The starting design is a nanobody aimed at a KTSC domain-containing protein from Bacillota. Structures and effects on binding all come from computation, with nothing measured. Residues are numbered sequentially along each chain, without an antibody numbering scheme.

Target: MGGTAMKKSIDGKVINMDFVEGKTLSTVGYDDESKVLAIEFTRGPVHVYNEVPKNVFDELLKAPSPDVYFDEKIRYVYKNRRVW

Starting design: QVQLVESGGGSVQAGGSLRLSCAASGTTSSILVYGWFRQAPGKEREGVAALLVSNGREYYADSVKGRFTVSLDNAKNTVYLQMNSLKPEDTALYYCAALARGARSLNSNNVWTYWGQGTQVTVSA

Folding the sequences together gives this model.
């Protein structure tokens, strides 16, 4: 079924954003070419995380708690900036 | 299992308004996101709007932002799409969809688990 992704333009690239079941995280997206992980928080801000391996994104999507995974494996590990 | 039934489609002149409804029944507590999609003849289905059930976060395609509003009535388990300032380009078959908790494919995209049969919206010039 085509066209089922919600998309967001970040740094001139269109990234597919997947919904996650989080209290603090709302959507997450990954650009494999640039190794950028995009996270939209439930309060609104969007951050990009640099040099994130694909497997970290995959594990975040599969995590029983996306919030816990993010806090333990991503938040203080990868350089990041707010883009929205 | 969840069943989705759309209603409220019809014909309207450009500039007009329509309100689509999507009644959800069954195990609705399992739904993470309600979405609205549309498909015009000869085009791919596209996402129009979505609502994250846990916090009410709304998402819109750029083409409808400012004109369409998604909402949820918790008491009725009914999600709405208010469509204002309609244009002929909005003509399409509109689908309600729901993303269940834990629904993933082997790729990174969400797998929308439940779909309605669609309701036709036709906007004349």
């Amino acid at each position: 079924m085509g066209g089922t992704a919600m998309k967001k333009s970040i740094d001139g690239k269109v990234i597919n954003m997947d919904f996650v079941e989080g209290k603090t995280l709302s959507t997450v997206g990954y650009d494999d070419e640039s190794k950028v992980l995009a996270i939209e928080f439930t309060r609104g801000p969007v951050h990009v995380y640099n040099e994130v391996p694909k497997n970290v994104f995959d594990e975040l999507l599969k995590a029983p708690s996306p919030d816990v995974y993010f806090d333990e494996k991503i938040r203080y590990v990868y350089k990041n900036r707010r883009v929205w | 299992q969840v069943q989705l039934v759309e209603s409220g489609g019809g014909s309207v002149q450009a500039g007009g308004s329509l309100r689509l409804s999507c009644a959800a029944s069954g195990t609705t507590s399992s739904i993470l996101v309600y979405g609205w999609f549309r498909q015009a003849p000869g085009k791919e289905r596209e996402g129009v709007a979505a609502l994250l059930v846990s916090n009410g976060r709304e998402y819109y395609a750029d083409s409808v932002k400012g004109r369409f509003t998604v909402s949820l009535d918790n008491a009725k388990n009914t999600v709405y799409l208010q469509m204002n300032s309609l244009k002929p380009e909005d003509t399409a078959l509109y689908y309600c969809a729901a993303l269940a908790r834990g629904a993933r494919s082997l790729n990174s995209n969400n797998v929308w688990t439940y779909w309605g049969q669609g309701t036709q919206v036709t906007v004349s010039a």

The binder gathers Val33, Ala50, Tyr59, Asn110 and Trp112 around Phe19, on a strand of the target. Its Arg57 and Arg101 form salt bridges with the target's Glu40 and Glu21, and its framework residues Phe37 and Trp115 rest on the target's Thr4. Each variant edits the binder and is compared with the parent sequence, the best design so far.

## Positions 104 and 109

What do Arg104Trp and Asn109His do in CDR3? Their predicted effect is negative. Arg104 lies against the target's helical Leu61, while Asn109 grazes its Ala5, Asn16 and Asp18. With rings at both positions, the binder has no reliable placement, so the cause is unclear.

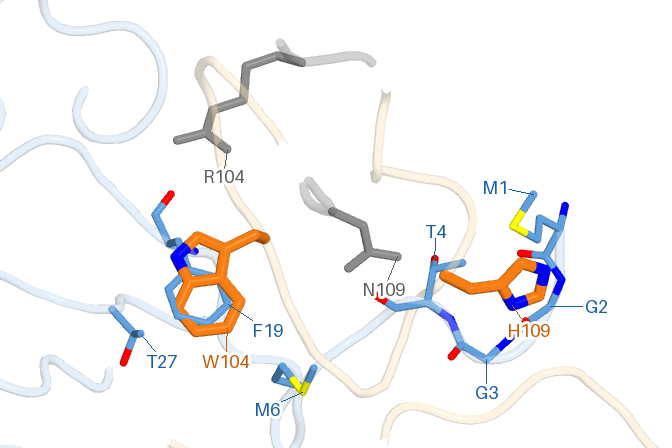
Arg104Trp and Asn109His, overlaid on the earlier pose, with target Thr4, Met6 and Phe19; old side chains are gray, new ones orange and target residues blue. In every panel, a dashed line is a polar contact in that particular model; the text follows the consensus of the predictions, so the two can differ.

## Positions 101 and 104

Does Arg104Trp fare differently alongside Arg101Ala? This pair is also expected to hurt, and the pose is again uncertain. Alanine cannot keep the salt bridge to the target's Glu21, though the shared tryptophan could equally be responsible.

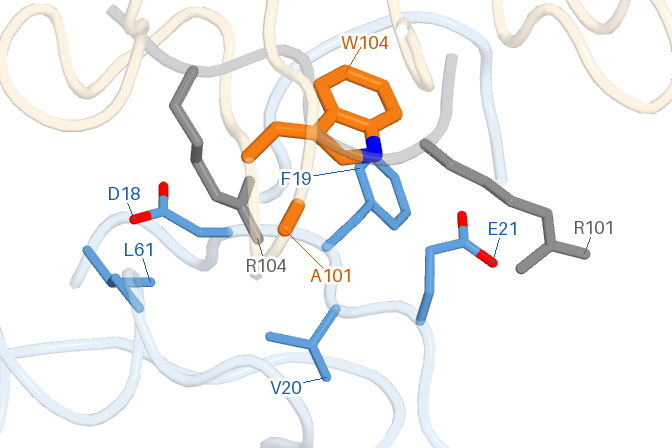
Arg104Trp and Arg101Ala with target Phe19, Glu21 and Leu61.

## Positions 108 and 112

Can CDR3 take Ser108Ala and Trp112Leu? The predicted effect is negative, with no dependable pose. Ser108 touches the target's Phe57, while Trp112 covers its Phe19 and hydrogen bonds to its Thr4 backbone. Leucine lacks both the broad ring and its NH donor, which may be the greater loss.

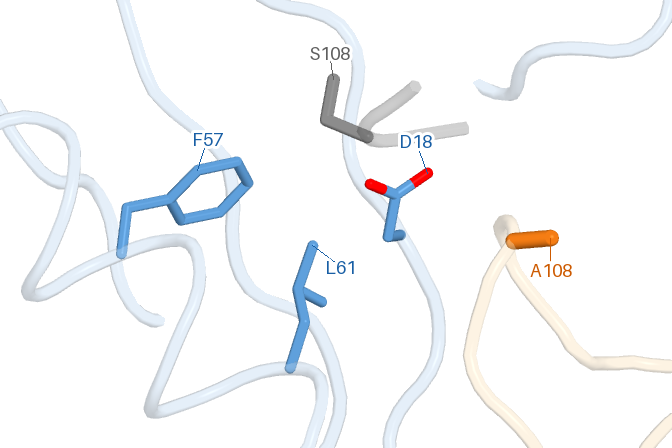
Ser108Ala, overlaid on the earlier pose, with target Asp18, Phe57 and Leu61.

## Positions 32 and 106

What about Leu32Phe in CDR1 with Leu106Ser in CDR3? They are expected to help, and both enter the parent sequence. Leu32 meets only the target's Glu21, whereas phenylalanine spreads across Phe19, Val20 and Glu21. Position 106 has no lasting contact either way, so the wider coverage is the likelier explanation.

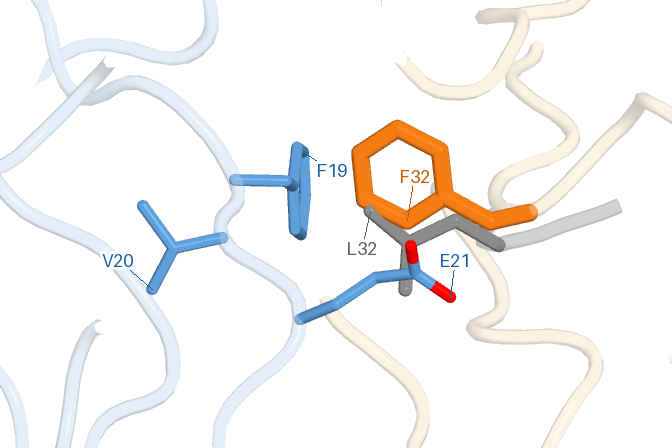
Leu32Phe with target Phe19, Val20 and Glu21.

## Positions 52 and 110

How do Leu52Asp in CDR2 and Asn110His in CDR3 fare? The predicted effect is neutral, and neither is kept. Asn110, now resting on the target's Ala5, gives way to a histidine that hydrogen bonds to Glu21 and the Phe19 backbone. Aspartate, however, gives up leucine's nonpolar contact with Phe19, so gains and losses may cancel.

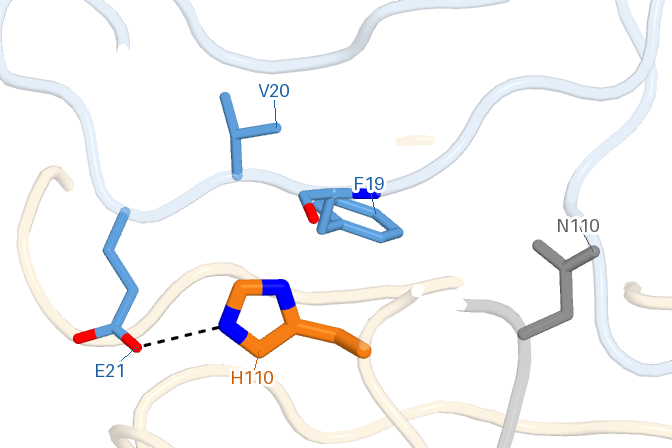
Asn110His with target Phe19, Val20 and Glu21, the old binder overlaid on the new pose.

## Positions 57 and 110

Do Arg57Lys in CDR2 and Asn110Lys make a difference? Little change is expected, and the parent sequence stays. Lys57 preserves the salt bridge to the target's Glu40 but loses arginine's contacts with Thr42. Lys110 trades the target's Ala5 for Asp18 and Leu61.

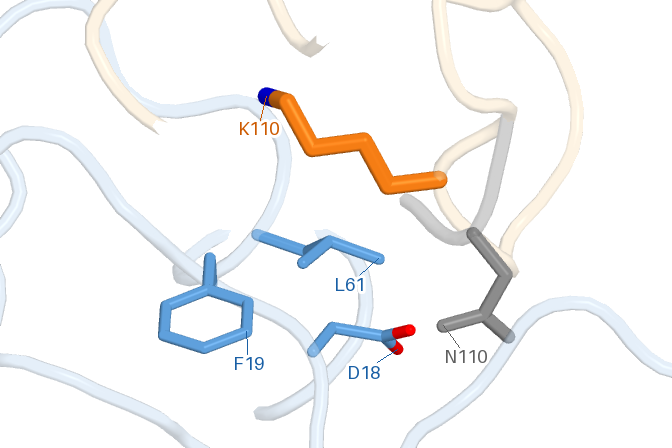
Asn110Lys with target Asp18, Phe19 and Leu61, the old binder overlaid on the new pose.

## Positions 52 and 109

What happens with Leu52Ile and Asn109Gly? The predicted effect is positive, and both carry forward. Isoleucine keeps the contact with the target's Phe19, while glycine gives up asparagine's contact with its Phe57. Glycine's flexibility may let CDR3 resettle: the binder's Gly102 backbone now hydrogen bonds to Glu21, Ser105 meets Leu61, and Asn107 bonds to Lys62, although Arg101 loses its salt bridge.

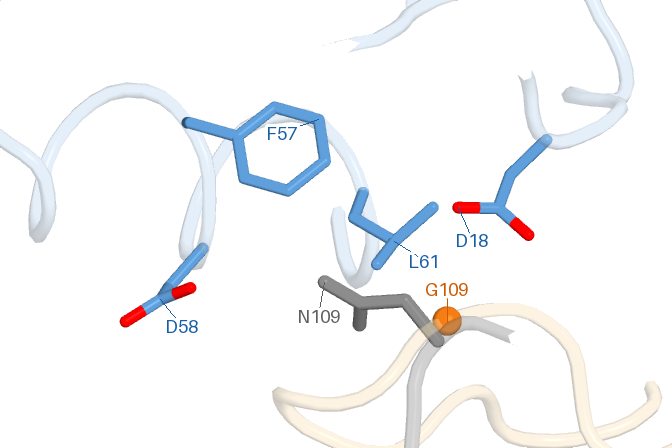
Asn109Gly with target Asp18, Phe57 and Leu61.

## Positions 50 and 112

How does the binder respond to Ala50Phe in CDR2 and Trp112Val? They are expected to hurt badly. Ala50 fits against the target's Met6 and Phe19, and a ring may crowd that space, since the pose shifts. Val112 reaches only the target's Gly3, losing tryptophan's hold on Thr4 and Phe19.

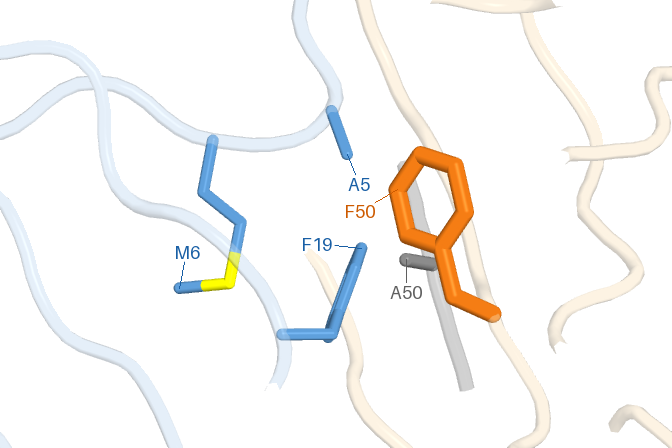
Ala50Phe with target Ala5, Met6 and Phe19.

## Positions 32 and 109

Is there a place for Phe32Asn and Gly109Asp? The predicted effect is strongly negative, and the binder's placement becomes unreliable. Asparagine puts a polar group where phenylalanine covers the target's Phe19 and Val20. Aspartate brings negative charge near its Asp18. Either could be costly.

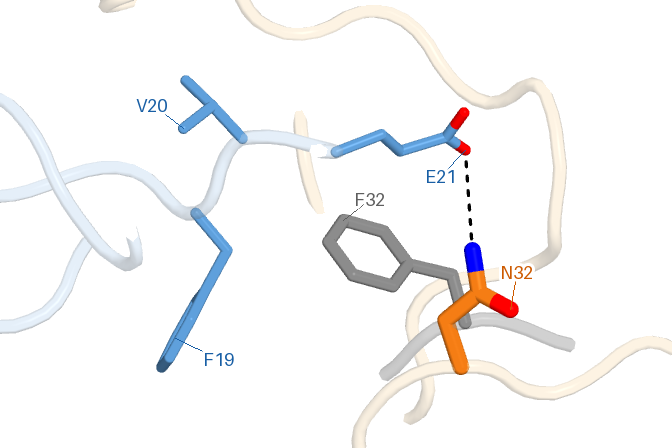
Phe32Asn with target Phe19, Val20 and Glu21.

## Positions 102 and 110

What comes of Gly102Ser and Asn110Leu in CDR3? A large negative effect is predicted. Serine loses glycine's backbone hydrogen bond to the target's Glu21. In this parent sequence, Asn110 hydrogen bonds to Asp18 and the Phe19 backbone; leucine touches both residues but bonds to neither. Nonpolar contact seems a poor substitute here.

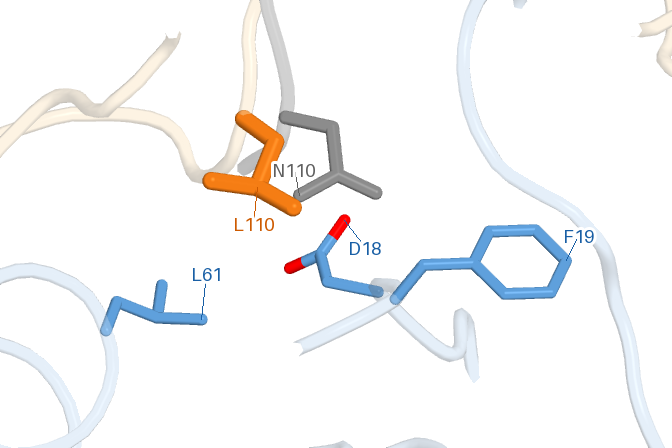
Asn110Leu with target Asp18, Phe19 and Leu61.

## Positions 102 and 110 again

And with Gly102Phe and Asn110Val? These too are expected to hurt. Phe102 only brushes the target's Glu21, and Val110 touches Asp18 without asparagine's hydrogen bonds. As in the previous variant, Arg101 regains its salt bridge, which apparently cannot compensate.

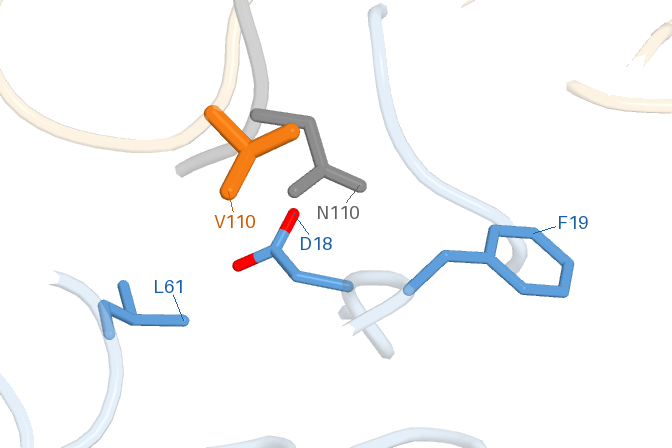
Asn110Val with target Asp18, Phe19 and Leu61.

## Positions 57 and 101

What if Arg57Lys is paired with Arg101Tyr? The pair is expected to help and joins the parent sequence. Lysine keeps the salt bridge to the target's Glu40 and adds contact with Ser26 and Thr42. Tyrosine lies against Glu21, as arginine does. The earlier Arg57Lys variant was neutral, so the gain may owe something to tyrosine or to the changed surroundings.

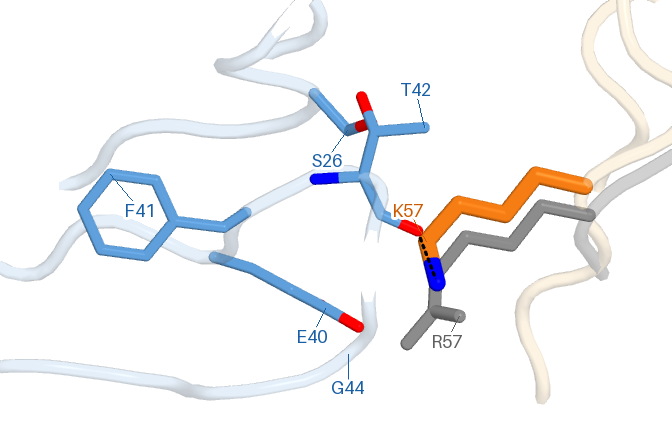
Arg57Lys with target Ser26, Glu40 and Thr42.

## Positions 55 and 104

Where do Asn55Gln in CDR2 and Arg104Leu lead? Their predicted effect is negative. Asn55 skims the target's Thr42, while the longer glutamine rests on it and hydrogen bonds to Ser26 and the Gly22 backbone. Position 104 has no stable contact before or after. The contacts leave this result unexplained.

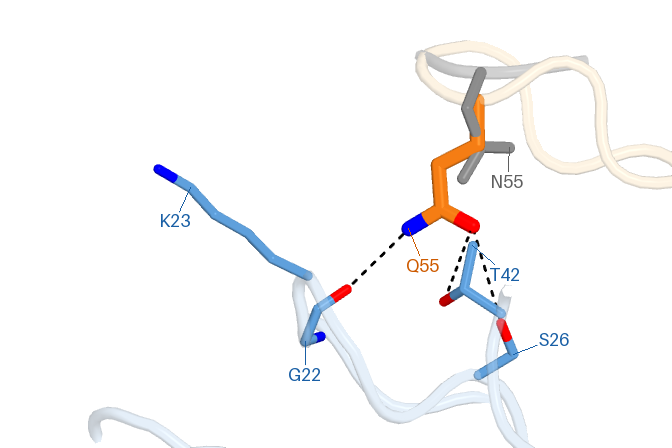
Asn55Gln with target Gly22, Ser26 and Thr42.

## Positions 101 and 110

How about Tyr101Arg with Asn110Gly? This variant is expected to hurt. Arginine restores the salt bridge to the target's Glu21. Glycine keeps the backbone bond to Asp18 but has no side chain to bond to the Phe19 backbone, a loss that may outweigh the recovered charge pair.

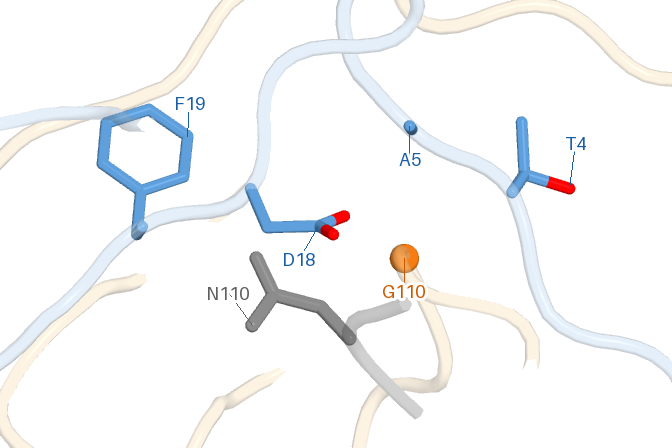
Asn110Gly with target Ala5, Asp18 and Phe19.

## Positions 33 and 55

What follows from Val33Leu in CDR1 and Asn55Ser? The predicted effect is sharply negative, and no trustworthy pose emerges. Val33 sits directly on the target's Phe19, whereas Asn55 hardly reaches its Thr42. Crowding by the longer leucine is therefore a plausible cause.

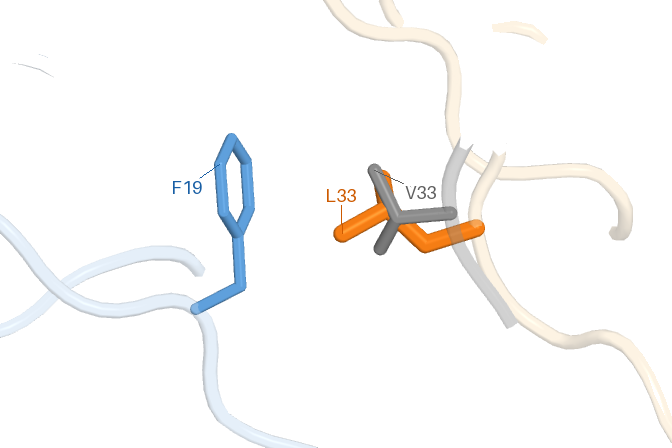
Val33Leu with target Phe19.

## Positions 100 and 110

Do Ala100Val and Asn110Phe suit CDR3? They are expected to hurt considerably. Valine loses alanine's faint contact with the target's Glu21. Phenylalanine lies on Phe19 and Val20 but forfeits asparagine's hydrogen bonds, again suggesting that this spot prefers a polar side chain.

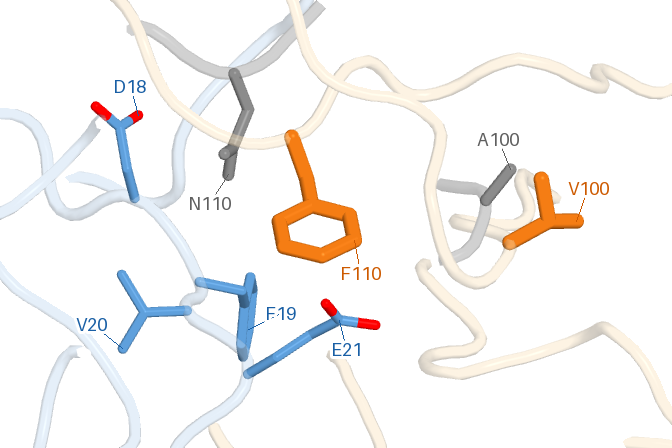
Asn110Phe and Ala100Val with target Asp18, Phe19, Val20 and Glu21.

## Positions 54 and 59

What do Ser54Asp and Tyr59Phe do in CDR2? The predicted effect is positive, and both are kept. Position 54 stays clear of the target. Phenylalanine retains tyrosine's contacts with the target's Phe19, Thr27 and Glu40 and adds Ser26, so the ring may sit more snugly without its hydroxyl.

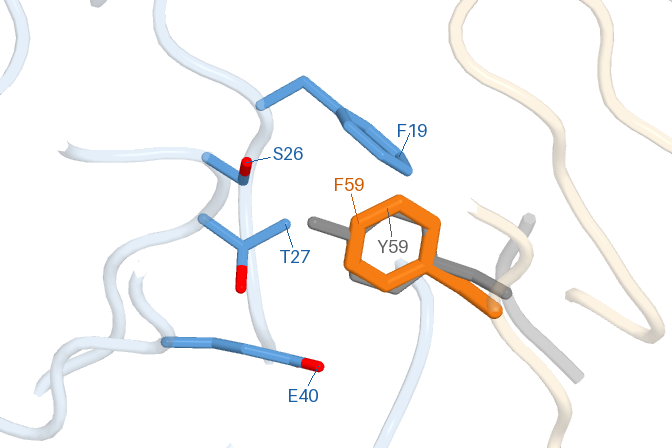
Tyr59Phe with target Phe19, Ser26, Thr27 and Glu40.

## Positions 59 and 100

What if Phe59Tyr is combined with Ala100Ser? The combination is expected to hurt. Tyrosine swaps close contact with the target's Ser26 for a hydrogen bond, while position 100 just grazes Glu21 either way. This supports a preference for the plain ring, though neither variant changes position 59 alone.

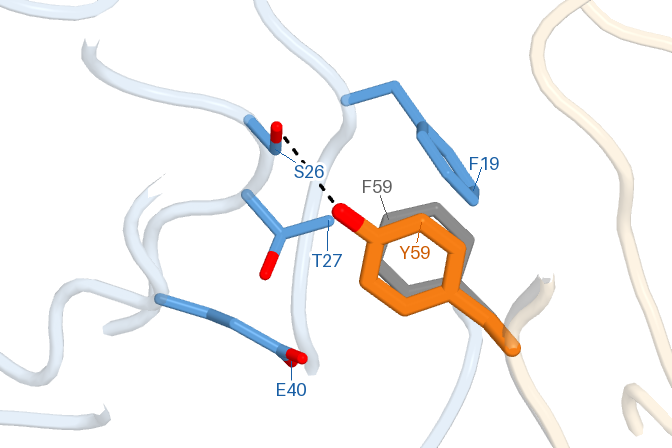
Phe59Tyr with target Phe19, Ser26, Thr27 and Glu40.

## Positions 32 and 33

How does CDR1 take Phe32Leu and Val33Pro? The predicted effect is positive, and both are adopted. Leucine gives up phenylalanine's coverage of the target's Phe19, Val20 and Glu21, while proline keeps valine's contact with Phe19. Elsewhere, the binder's Gly47, Asn55 and Lys57 gain hydrogen bonds to the backbone of Ala5, Thr42 and Phe41, respectively. Proline's rigidity may reshape the loop and help the binder seat itself.

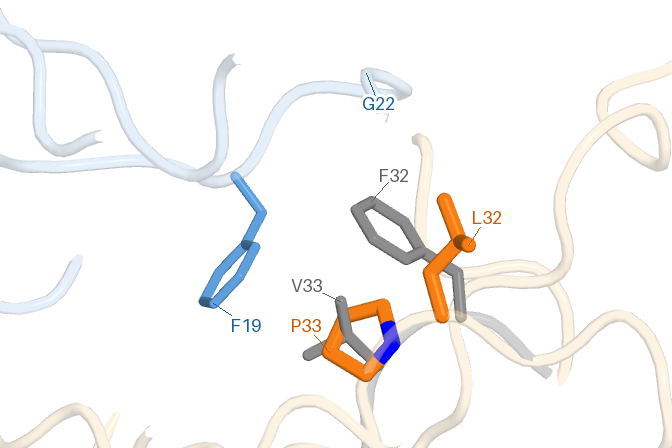
Phe32Leu and Val33Pro with target Phe19 and Gly22, the old binder overlaid on the new pose.

## What the predictions favor

That variant is the best overall, with a confidently modelled interface and far better predicted binding than the start. It carries Val33Pro, Leu52Ile, Ser54Asp, Arg57Lys, Tyr59Phe, Arg101Tyr, Leu106Ser and Asn109Gly.

Final design: QVQLVESGGGSVQAGGSLRLSCAASGTTSSILPYGWFRQAPGKEREGVAALIVDNGKEFYADSVKGRFTVSLDNAKNTVYLQMNSLKPEDTALYYCAALAYGARSSNSGNVWTYWGQGTQVTVSA

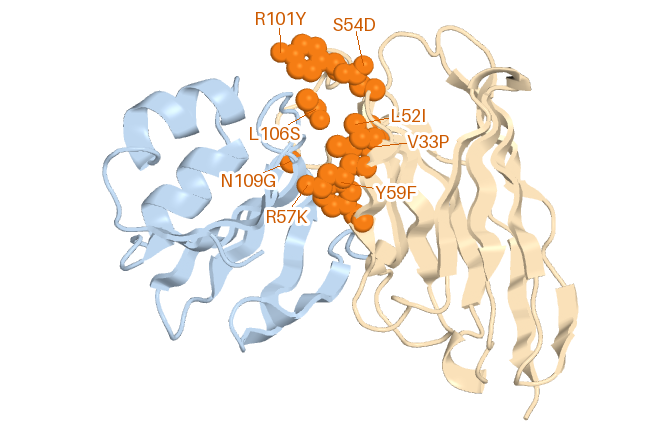
The whole final complex, with the target pale blue, the binder pale orange and side chains that differ from the start as orange spheres.

Because edits come in pairs, preferences at single positions remain inferences. The predictions favor a close nonpolar fit around the target's Phe19: compact Pro33 and Ala50, with Val111 and aromatic Phe59 and Trp112. They also favor a positive side chain at binder position 57, facing Glu40. The target's Glu21 is held by the binder's Leu99, Tyr101, the Gly102 backbone and a salt bridge from Arg104. The framework contributes too, with Phe37 and Trp115 on the target's Thr4, and Arg45, Gly47 and Asp62 bonding to its N-terminal backbone.

The modelled results argue against bulkier residues at binder positions 33 and 50, a smaller one at 112, and replacing Gly102 or Arg104. They also favor keeping position 110 polar, although Asn110 is not among the final design's main contacts. Above all, they caution against giving up a good fit around Phe19 to gain an extra hydrogen bond or salt bridge.